Antibody Fv variants against a Micrococcales STAS protein

The target is the sulfate transporter/antisigma-factor antagonist STAS from Micrococcales.

Target sequence: MTHGDVRIEDDGYLWVMRGEVDAAVQARHEEQLLQVTRAASRRIVIDLSDVSFMDSGGLRLLYHAADGSPQPPLLKGAPARIRDLLELSGVIGLFTLEDEQEAGASPTAQAGV

Starting Fv, numbered sequentially along each chain: VH: QVQLQESGPGLVKPSETLSLTCTVSGFTDTSFSVHWVRQAPGKGLEWLGVIVLDGSPQYNTPFTSRLTISVDTSKNQFSLKLSSVTAADTAVYYCARVAKKEPEHWGQGTLVTVSS VL: EIVLTQSPDFQSVTPKEKVTITCRASQSVLIALHWYQQKPDQSPKLLIKHAKTLESGIPSRFSGSGSGTDFTLTINSLEAEDAATYYCQQTVEFPYTFGQGTKLEIK

Computed backbone of the complex, before any changes:
């Protein structure tokens, strides 16, 4: 599958990204995702496990999540190439990674999640 | 304490290749990027490119044909090569490390003069 | 590529005054806008990341605001050591770009 997509689940708090997340995906989903972030009262979770490619269009969607989420959003399943991009761009610092949360004892005890 | 040190020749002849290294030490977070930035005397900052430890580099557009950024992960040495230099490439060259878990750190910079 | 335009280019200021420097982006950079300080013969130093977050070790007299295209760096009660050139930088998309710089001098 070469087409990218974002599916919104869990009443807006789970974003499932797939395929090539680029400017076309940004154009299709940005308005809806911004509406979700305006109302966000919980941590946003973003599943990247099926993402094959990401560019500045995808990074802009991630920045929206970081700006709108009351806590750093949780990134799940980022493939190595995507993780490298997030490190290269510096955006990774706005997020909590799934493996970082697992390493900490009860890190969600103080959060509304 | 993270330290970055640029090194290389201070003088390069026109048409030759400028070659610099940046050695990064004292870090605990192994997930980081290294950026190269230069500053011509009396001028502003110019971003040249970036690389991660496992990575393919990204370059500023005017430099895509002349610039090579690479890394030797066994030595934590980051390299910059700029081919076909002219006087316009005279600048102080900086490396900088950006990591999630540690503050951003810059090297002291090294002046490279392009002159015959 | 995204052009960042700072204002003013140069300002001569008196200690204890409030100083405001602006950065305007040619297209939205969201919150991916950072501020650097560079003193003569020194490396740039990150002051503010992601528009408004103060970097560790930076005095609280520095603050940042804005999002999208219009950003402001504020220095409350300027100190003599704040004489420097200030740069904004965007990191929303490659190539990363800096503003042209704003030089502050103390009278």
């Amino acid at each position: 599958m070469t087409h990218g997509d974002v599916r919104i689940e869990d009443d807006g708090y789970l974003w499932v990204m797939r395929g090539e997340v680029d400017a076309a995906v940004q154009a299709r989903h940005e308005e809806q995702l911004l509406q979700v972030t305006r109302a966000a009262s919980r941590r946003i979770v973003i599943d990247l496990s099926d993402v094959s490619f990401m560019d500045s269009g995808g990074l802009r969607l991630l920045y929206h999540a970081a700006d709108g989420s009351p806590q750093p959003p949780l990134l799940k399943g980022a493939p190595a190439r995507i993780r490298d991009l997030l490190e290269l761009s510096g955006v990774i610092g706005l997020f909590t990674l799934e493996d970082e949360q697992e390493a900490g004892a009860s890190p969600t005890a103080q959060a509304g999640v | 304490q993270v330290q970055l040190q640029e090194s290389g020749p201070g003088l390069v002849k026109p048409s030759e290749t400028l070659s610099l290294t940046c050695t990064v030490s004292g870090f605990t977070d192994t997930s980081f990027s290294v950026h190269w930035v230069r500053q011509a005397p009396g001028k502003g900052l110019e971003w040249l490119g970036v690389i991660v430890l496992d990575g393919s580099p990204q370059y500023n557009t005017p430099f895509t044909s002349r610039l090579t950024i690479s890394v030797d992960t066994s030595k934590n040495q980051f390299s910059l090569k700029l081919s076909s230099v002219t006087a316009a490439d005279t600048a102080v060259y900086y490396c900088a490390r950006v990591a999630k878990k540690e503050p951003e750190h810059w090297g002291q910079g090294t002046l490279v003069t392009v002159s015959s | 590529e995204i052009v960042l335009t700072q204002s003013p280019d140069f300002q001569s200021v008196t200690p204890k005054e409030k100083v405001t420097i602006t950065c305007r982006a040619s297209q939205s950079v969201l919150i991916a806008l950072h501020w650097y300080q560079q003193k003569p013969d020194q490396s740039p130093k990150l002051l503010i990341k992601h528009a408004k977050t103060l970097e560790s070790g930076i005095p609280s007299r520095f603050s940042g605001s804005g999002s999208g295209t219009d950003f402001t760096l504020t220095i409350n009660s300027l100190e003599a050591e704040d004489a420097a050139t200030y740069y904004c930088q965007q990191t929303v998309e490659f190539p990363y770009t800096f503003g042209q710089g704003t030089k502050l001098e103390i009278k």

All structures and outcomes here are computational predictions, and none has been measured.

1. Q: What does light-chain S28I do to the starting design? A: The modelled interface deteriorates sharply. Light-chain Ser28 hydrogen-bonds through its backbone to target Arg60, whereas the mutant cannot be placed reliably on the target. Isoleucine has the same backbone groups, so its branched bulk may instead disturb the CDR-L1 loop. The starting design remains the current lead.

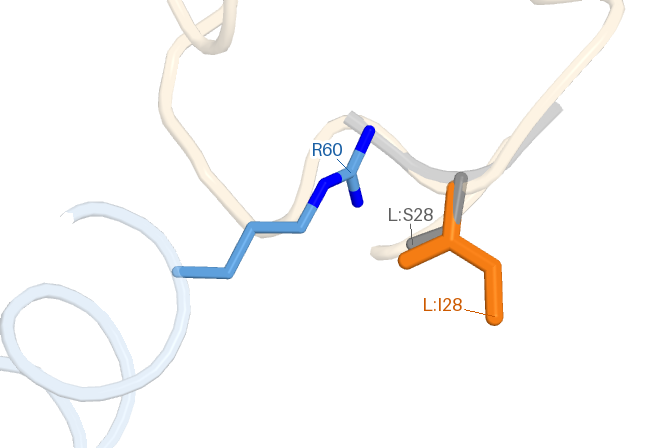
Light-chain S28I laid onto the earlier pose near target Arg60, with the old side chain gray, the new one orange and the target blue. Each close-up shows one of several predicted models, with close polar atoms joined by dashes; the text counts only contacts that most of the models share.

2. Q: How does heavy-chain V50Y fare? A: It scores far below the current lead. Heavy-chain Val50, in CDR-H2, makes a nonpolar contact with target Leu88, and with tyrosine no dependable complex emerges. A large ring with a polar tip probably does not fit where valine sits.

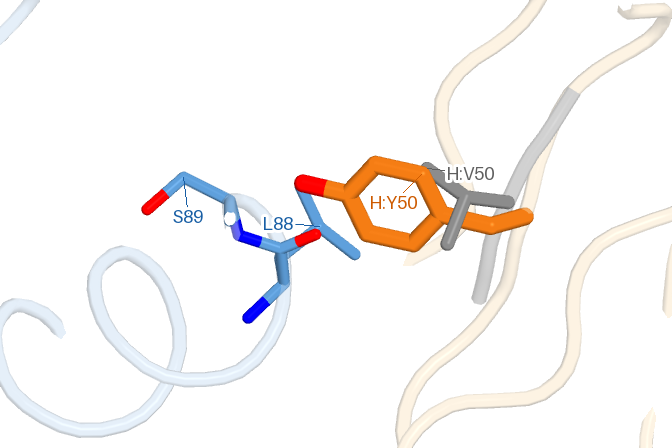
Heavy-chain V50Y laid onto the earlier pose, with target Leu88 and Ser89.

3. Q: What follows from light-chain F94Y? A: A large predicted loss. Light-chain Phe94, in CDR-L3, also rests against target Leu88, and the mutant's placement is uncertain. Tyrosine adds only a hydroxyl, which suggests that this spot lacks either the room or a polar partner for it.

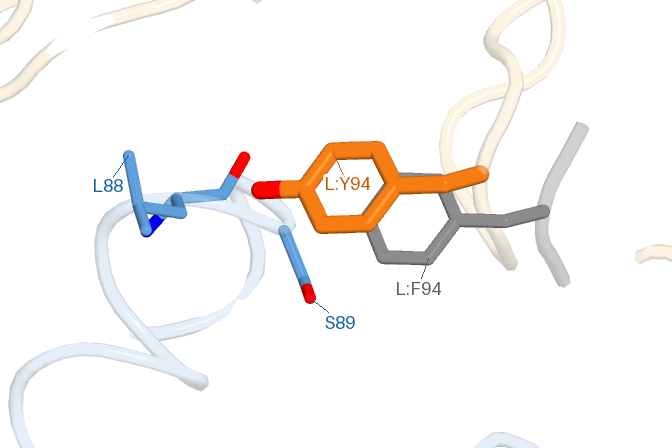
Light-chain F94Y beside target Leu88 and Ser89.

4. Q: What happens when heavy-chain V50L is paired with light-chain L30R? A: The modelled interface deteriorates badly. Heavy-chain Val50 meets target Leu88, and light-chain Leu30 lies against target Arg60, Tyr63 and His64, but the mutant has no trustworthy binding geometry. The new leucine may crowd its site, or the new arginine may repel target Arg60. Their effects cannot be separated.

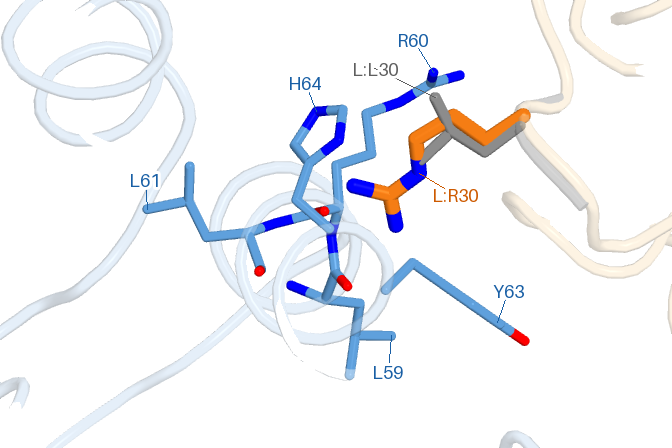
Light-chain L30R laid onto the earlier pose near target Arg60, Tyr63 and His64.

5. Q: How does light-chain L30V compare? A: It scores far above the current lead and takes its place. Light-chain Val30 touches the same target residues as leucine did: Arg60, Tyr63 and His64. The contacts alone therefore do not explain the gain, though a shorter nonpolar side chain may let the loop settle more easily against this helix.

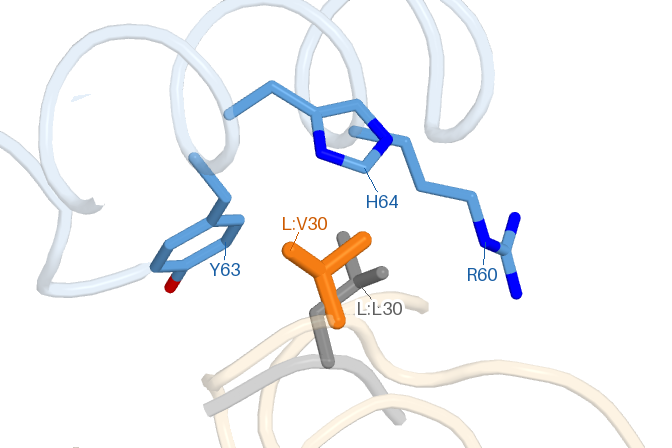
Light-chain L30V with target Arg60, Tyr63 and His64.

6. Q: What comes of light-chain V92I together with light-chain E93I? A: A large predicted loss, so neither is kept. Light-chain Ile92 retains valine's contacts with target Arg60 and Tyr63 and adds Leu59, while light-chain Lys49 reaches target Ala109 and Ala111. Light-chain Ile93 still touches target Ser56, but gives up glutamate's hydrogen bond to it and the salt bridge to target Arg60. Losing these polar bonds plausibly outweighs the extra packing, although neither mutation is tested alone.

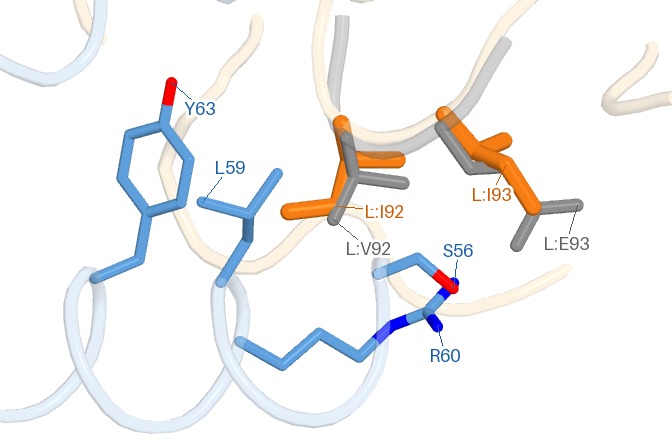
Light-chain V92I and E93I with target Ser56, Leu59, Arg60 and Tyr63.

7. Q: What is the effect of heavy-chain S33A? A: The mutant scores about level with the current lead, which stays. Serine and alanine alike only graze target Glu87 and Leu88, so the hydroxyl at this CDR-H1 position seems dispensable. Light-chain Phe94 loses its contact with target Leu88 at no evident cost.

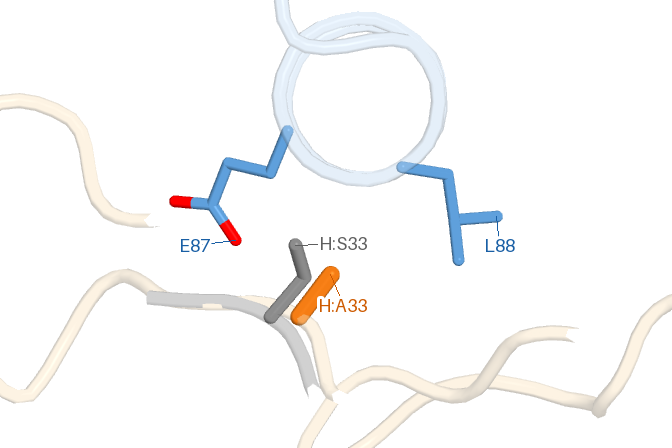
Heavy-chain S33A near target Glu87 and Leu88.

8. Q: How do light-chain V30K and Y96M fare together? A: They score far below the current lead. Light-chain Val30 sits against target Arg60, Tyr63 and His64, and light-chain Tyr96 hydrogen-bonds to the backbone of target Leu88 and Ser89. The mutant cannot be positioned with confidence. Lysine, like arginine before it, may be repelled by target Arg60, but losing the aromatic ring could matter as much.

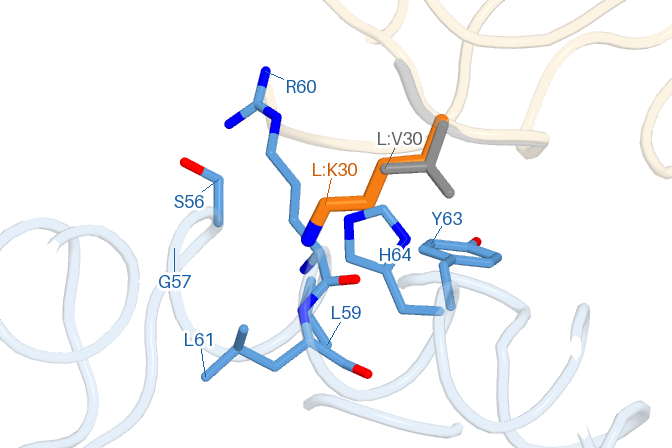
Light-chain V30K laid onto the earlier pose near target Arg60, Tyr63 and His64.

9. Q: What does heavy-chain K101N bring? A: A predicted gain, making this mutant the current lead. Heavy-chain Lys101, in CDR-H3, only brushes target Glu100, and asparagine lightly touches target Glu100, Thr108 and Gln110. Next door, heavy-chain Lys100 gains packing against target Leu97. A smaller, neutral neighbour may help that lysine settle, so the benefit could be indirect.

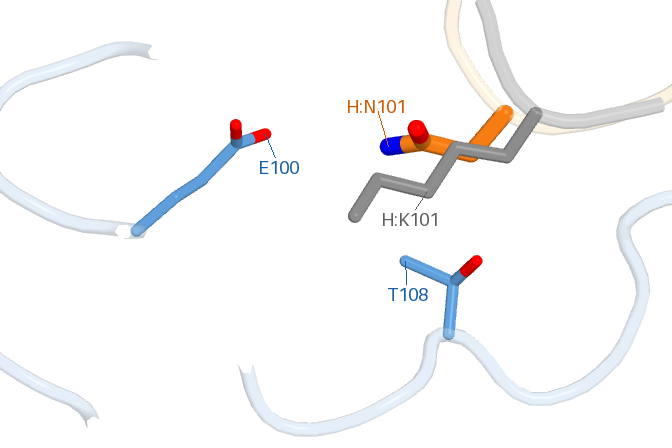
Heavy-chain K101N with target Glu100 and Thr108.

10. Q: What happens when heavy-chain S33A is combined with light-chain Y96F? A: The modelled interface improves, and both mutations are carried forward. Heavy-chain Ala33, like serine, hardly meets target Glu87 and Leu88. Light-chain Phe96 loses tyrosine's hydrogen bonds to the target backbone but packs against target Leu88 as well as Ser89. The binder shifts: heavy-chain Val52 gains contact with target Glu87, heavy-chain Ser56 hydrogen-bonds to target Asp84, and the backbone of light-chain Thr91 bonds to target Tyr63. Since S33A alone was neutral on an earlier lead, Y96F is the likelier cause, though the two may cooperate.

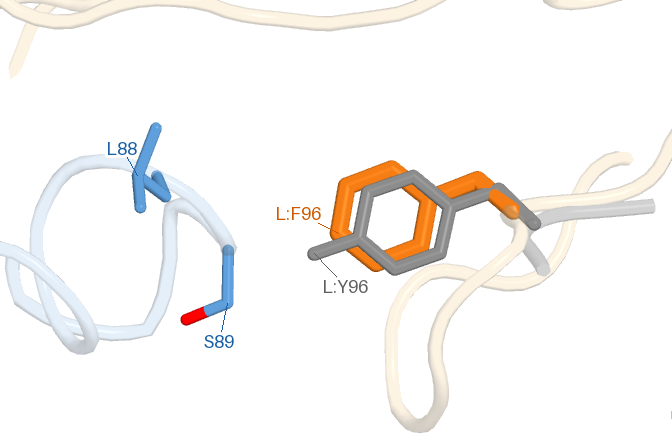
Light-chain Y96F beside target Leu88 and Ser89.

11. Q: Where does light-chain V92A rank? A: About even with the current lead, and it is not adopted. Light-chain Val92 presses on target Arg60 and Tyr63, whereas alanine only skims them. As the binder shifts, hydrogen bonds from heavy-chain Ser56 to target Asp84 and from light-chain Glu93 to target Ser56 disappear. A new one between light-chain Thr91 and target Tyr63 may partly compensate.

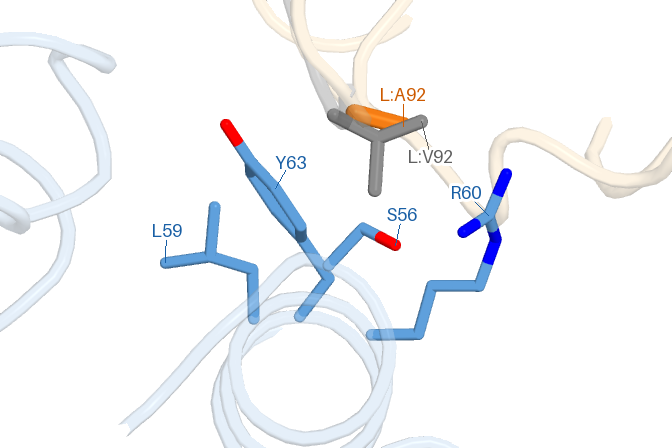
Light-chain V92A with target Ser56, Leu59, Arg60 and Tyr63.

12. Q: What does heavy-chain S56R do? A: The modelled interface holds steady, and serine stays. The hydrogen bond from heavy-chain Ser56 to target Asp84 is lost, and arginine merely brushes target Leu88 without forming a salt bridge to the aspartate. That hydrogen bond appears to contribute little.

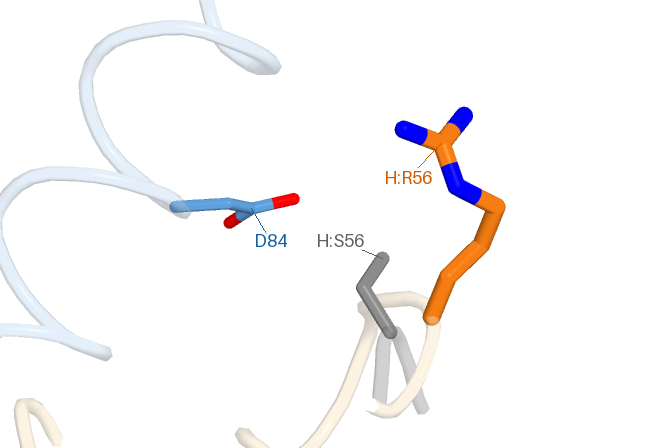
Heavy-chain S56R near target Asp84.

13. Q: How does light-chain T91R compare? A: It brings neither a predicted gain nor a loss, and is not kept. Both threonine and arginine hydrogen-bond to target Tyr63 through their backbone, which may explain why such different side chains are tolerated.

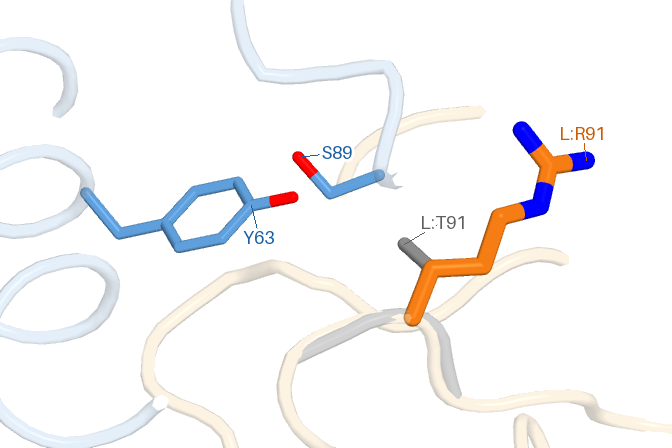
Light-chain T91R with target Tyr63 and Ser89.

14. Q: What results from light-chain V30I with light-chain K52R? A: The pair scores on a par with the current lead, which stands. Light-chain Ile30 keeps the contacts with target Arg60, Tyr63 and His64, and light-chain Arg52 preserves lysine's salt bridge to target Asp67. The binder shifts, parting light-chain Ile31 from target Tyr63 and breaking the same hydrogen bonds as in mutant 11. Conserving nonpolar character at one site and charge at the other seems sufficient.

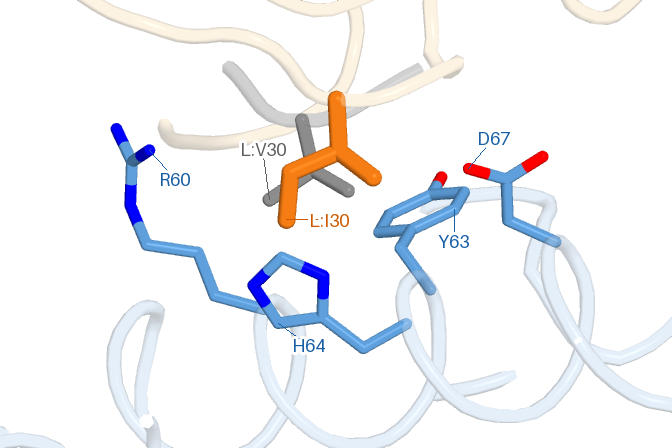
Light-chain V30I with target Arg60, Tyr63, His64 and Asp67.

15. Q: What is the effect of heavy-chain T30S? A: The prediction is essentially unchanged, and threonine stays. Neither side chain makes a lasting target contact from this CDR-H1 position, so the missing methyl group probably matters little. The bond between heavy-chain Ser56 and target Asp84 drops out.

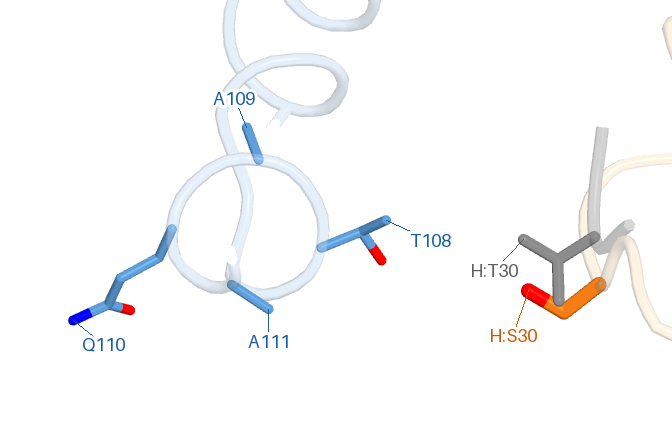
Heavy-chain T30S with target Thr108, Ala109, Gln110 and Ala111.

16. Q: How does heavy-chain T30V fare? A: It scores level with the current lead and is set aside. Valine replaces threonine's hydroxyl with a methyl, and neither residue engages the target consistently. Heavy-chain Ser56 again lets go of target Asp84 without apparent penalty.

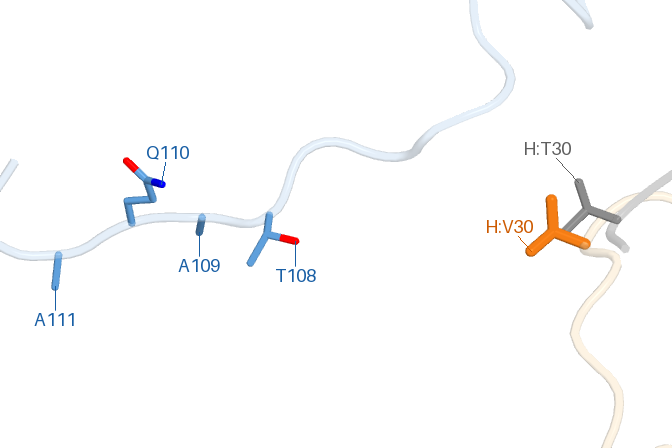
Heavy-chain T30V with target Thr108, Ala109, Gln110 and Ala111.

17. Q: What follows from heavy-chain V52I? A: The modelled interface neither improves nor deteriorates, so valine is retained. Both side chains lie against target Asp84, Glu87 and Leu88. Elsewhere, heavy-chain Ser56 loses its bond to target Asp84, light-chain Phe94 leaves target Leu85, and light-chain Phe96 leaves target Leu88. The contacts do not explain why these losses cost so little.

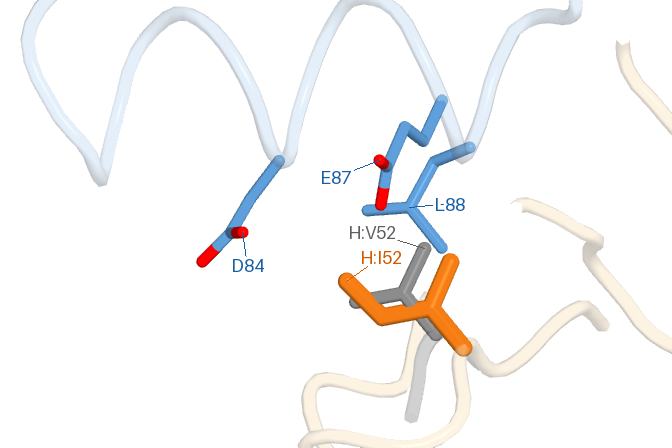
Heavy-chain V52I with target Asp84, Glu87 and Leu88.

The best design overall is mutant 10, which carries heavy-chain S33A and K101N and light-chain L30V and Y96F. It scores far above the start, and its interface is predicted with confidence.

Final sequence: VH: QVQLQESGPGLVKPSETLSLTCTVSGFTDTSFAVHWVRQAPGKGLEWLGVIVLDGSPQYNTPFTSRLTISVDTSKNQFSLKLSSVTAADTAVYYCARVAKNEPEHWGQGTLVTVSS VL: EIVLTQSPDFQSVTPKEKVTITCRASQSVVIALHWYQQKPDQSPKLLIKHAKTLESGIPSRFSGSGSGTDFTLTINSLEAEDAATYYCQQTVEFPFTFGQGTKLEIK

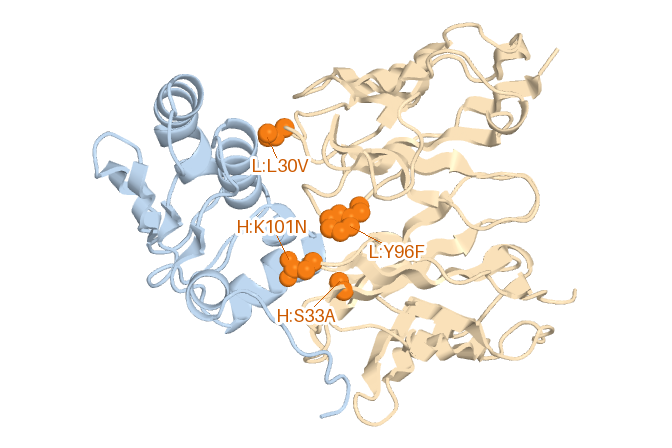
The whole final complex, with the target pale blue, the binder pale orange and side chains that differ from the start as orange spheres.

Around target Leu88, the predictions favor closely fitted nonpolar side chains: heavy-chain Val50, valine or isoleucine at heavy-chain 52, and light-chain Phe94 and Phe96. Along the target helix bearing Arg60, Tyr63 and His64, they favor valine over leucine at light-chain 30, with isoleucine also tolerated in a double mutant. Light-chain Ser28 and Thr91 add backbone hydrogen bonds there.

The favored design also matches the target's charges, pairing light-chain Glu93 with target Arg60, a positive residue at light-chain 52 with target Asp67, and heavy-chain Lys100 with target Glu100. Beside that lysine, neutral heavy-chain Asn101 is preferred to a second lysine, and it hydrogen-bonds to target Glu100 in the final model. Heavy-chain positions 30, 33 and 56 and light-chain 91 tolerate the changes tried, and light-chain 92 accepts alanine.

The predictions argue against tyrosine at heavy-chain 50 or light-chain 94, and against isoleucine at light-chain 28. Less certainly, because the evidence comes from double mutants, they disfavor a positive charge at light-chain 30 and the loss of the acidic side chain at light-chain 93.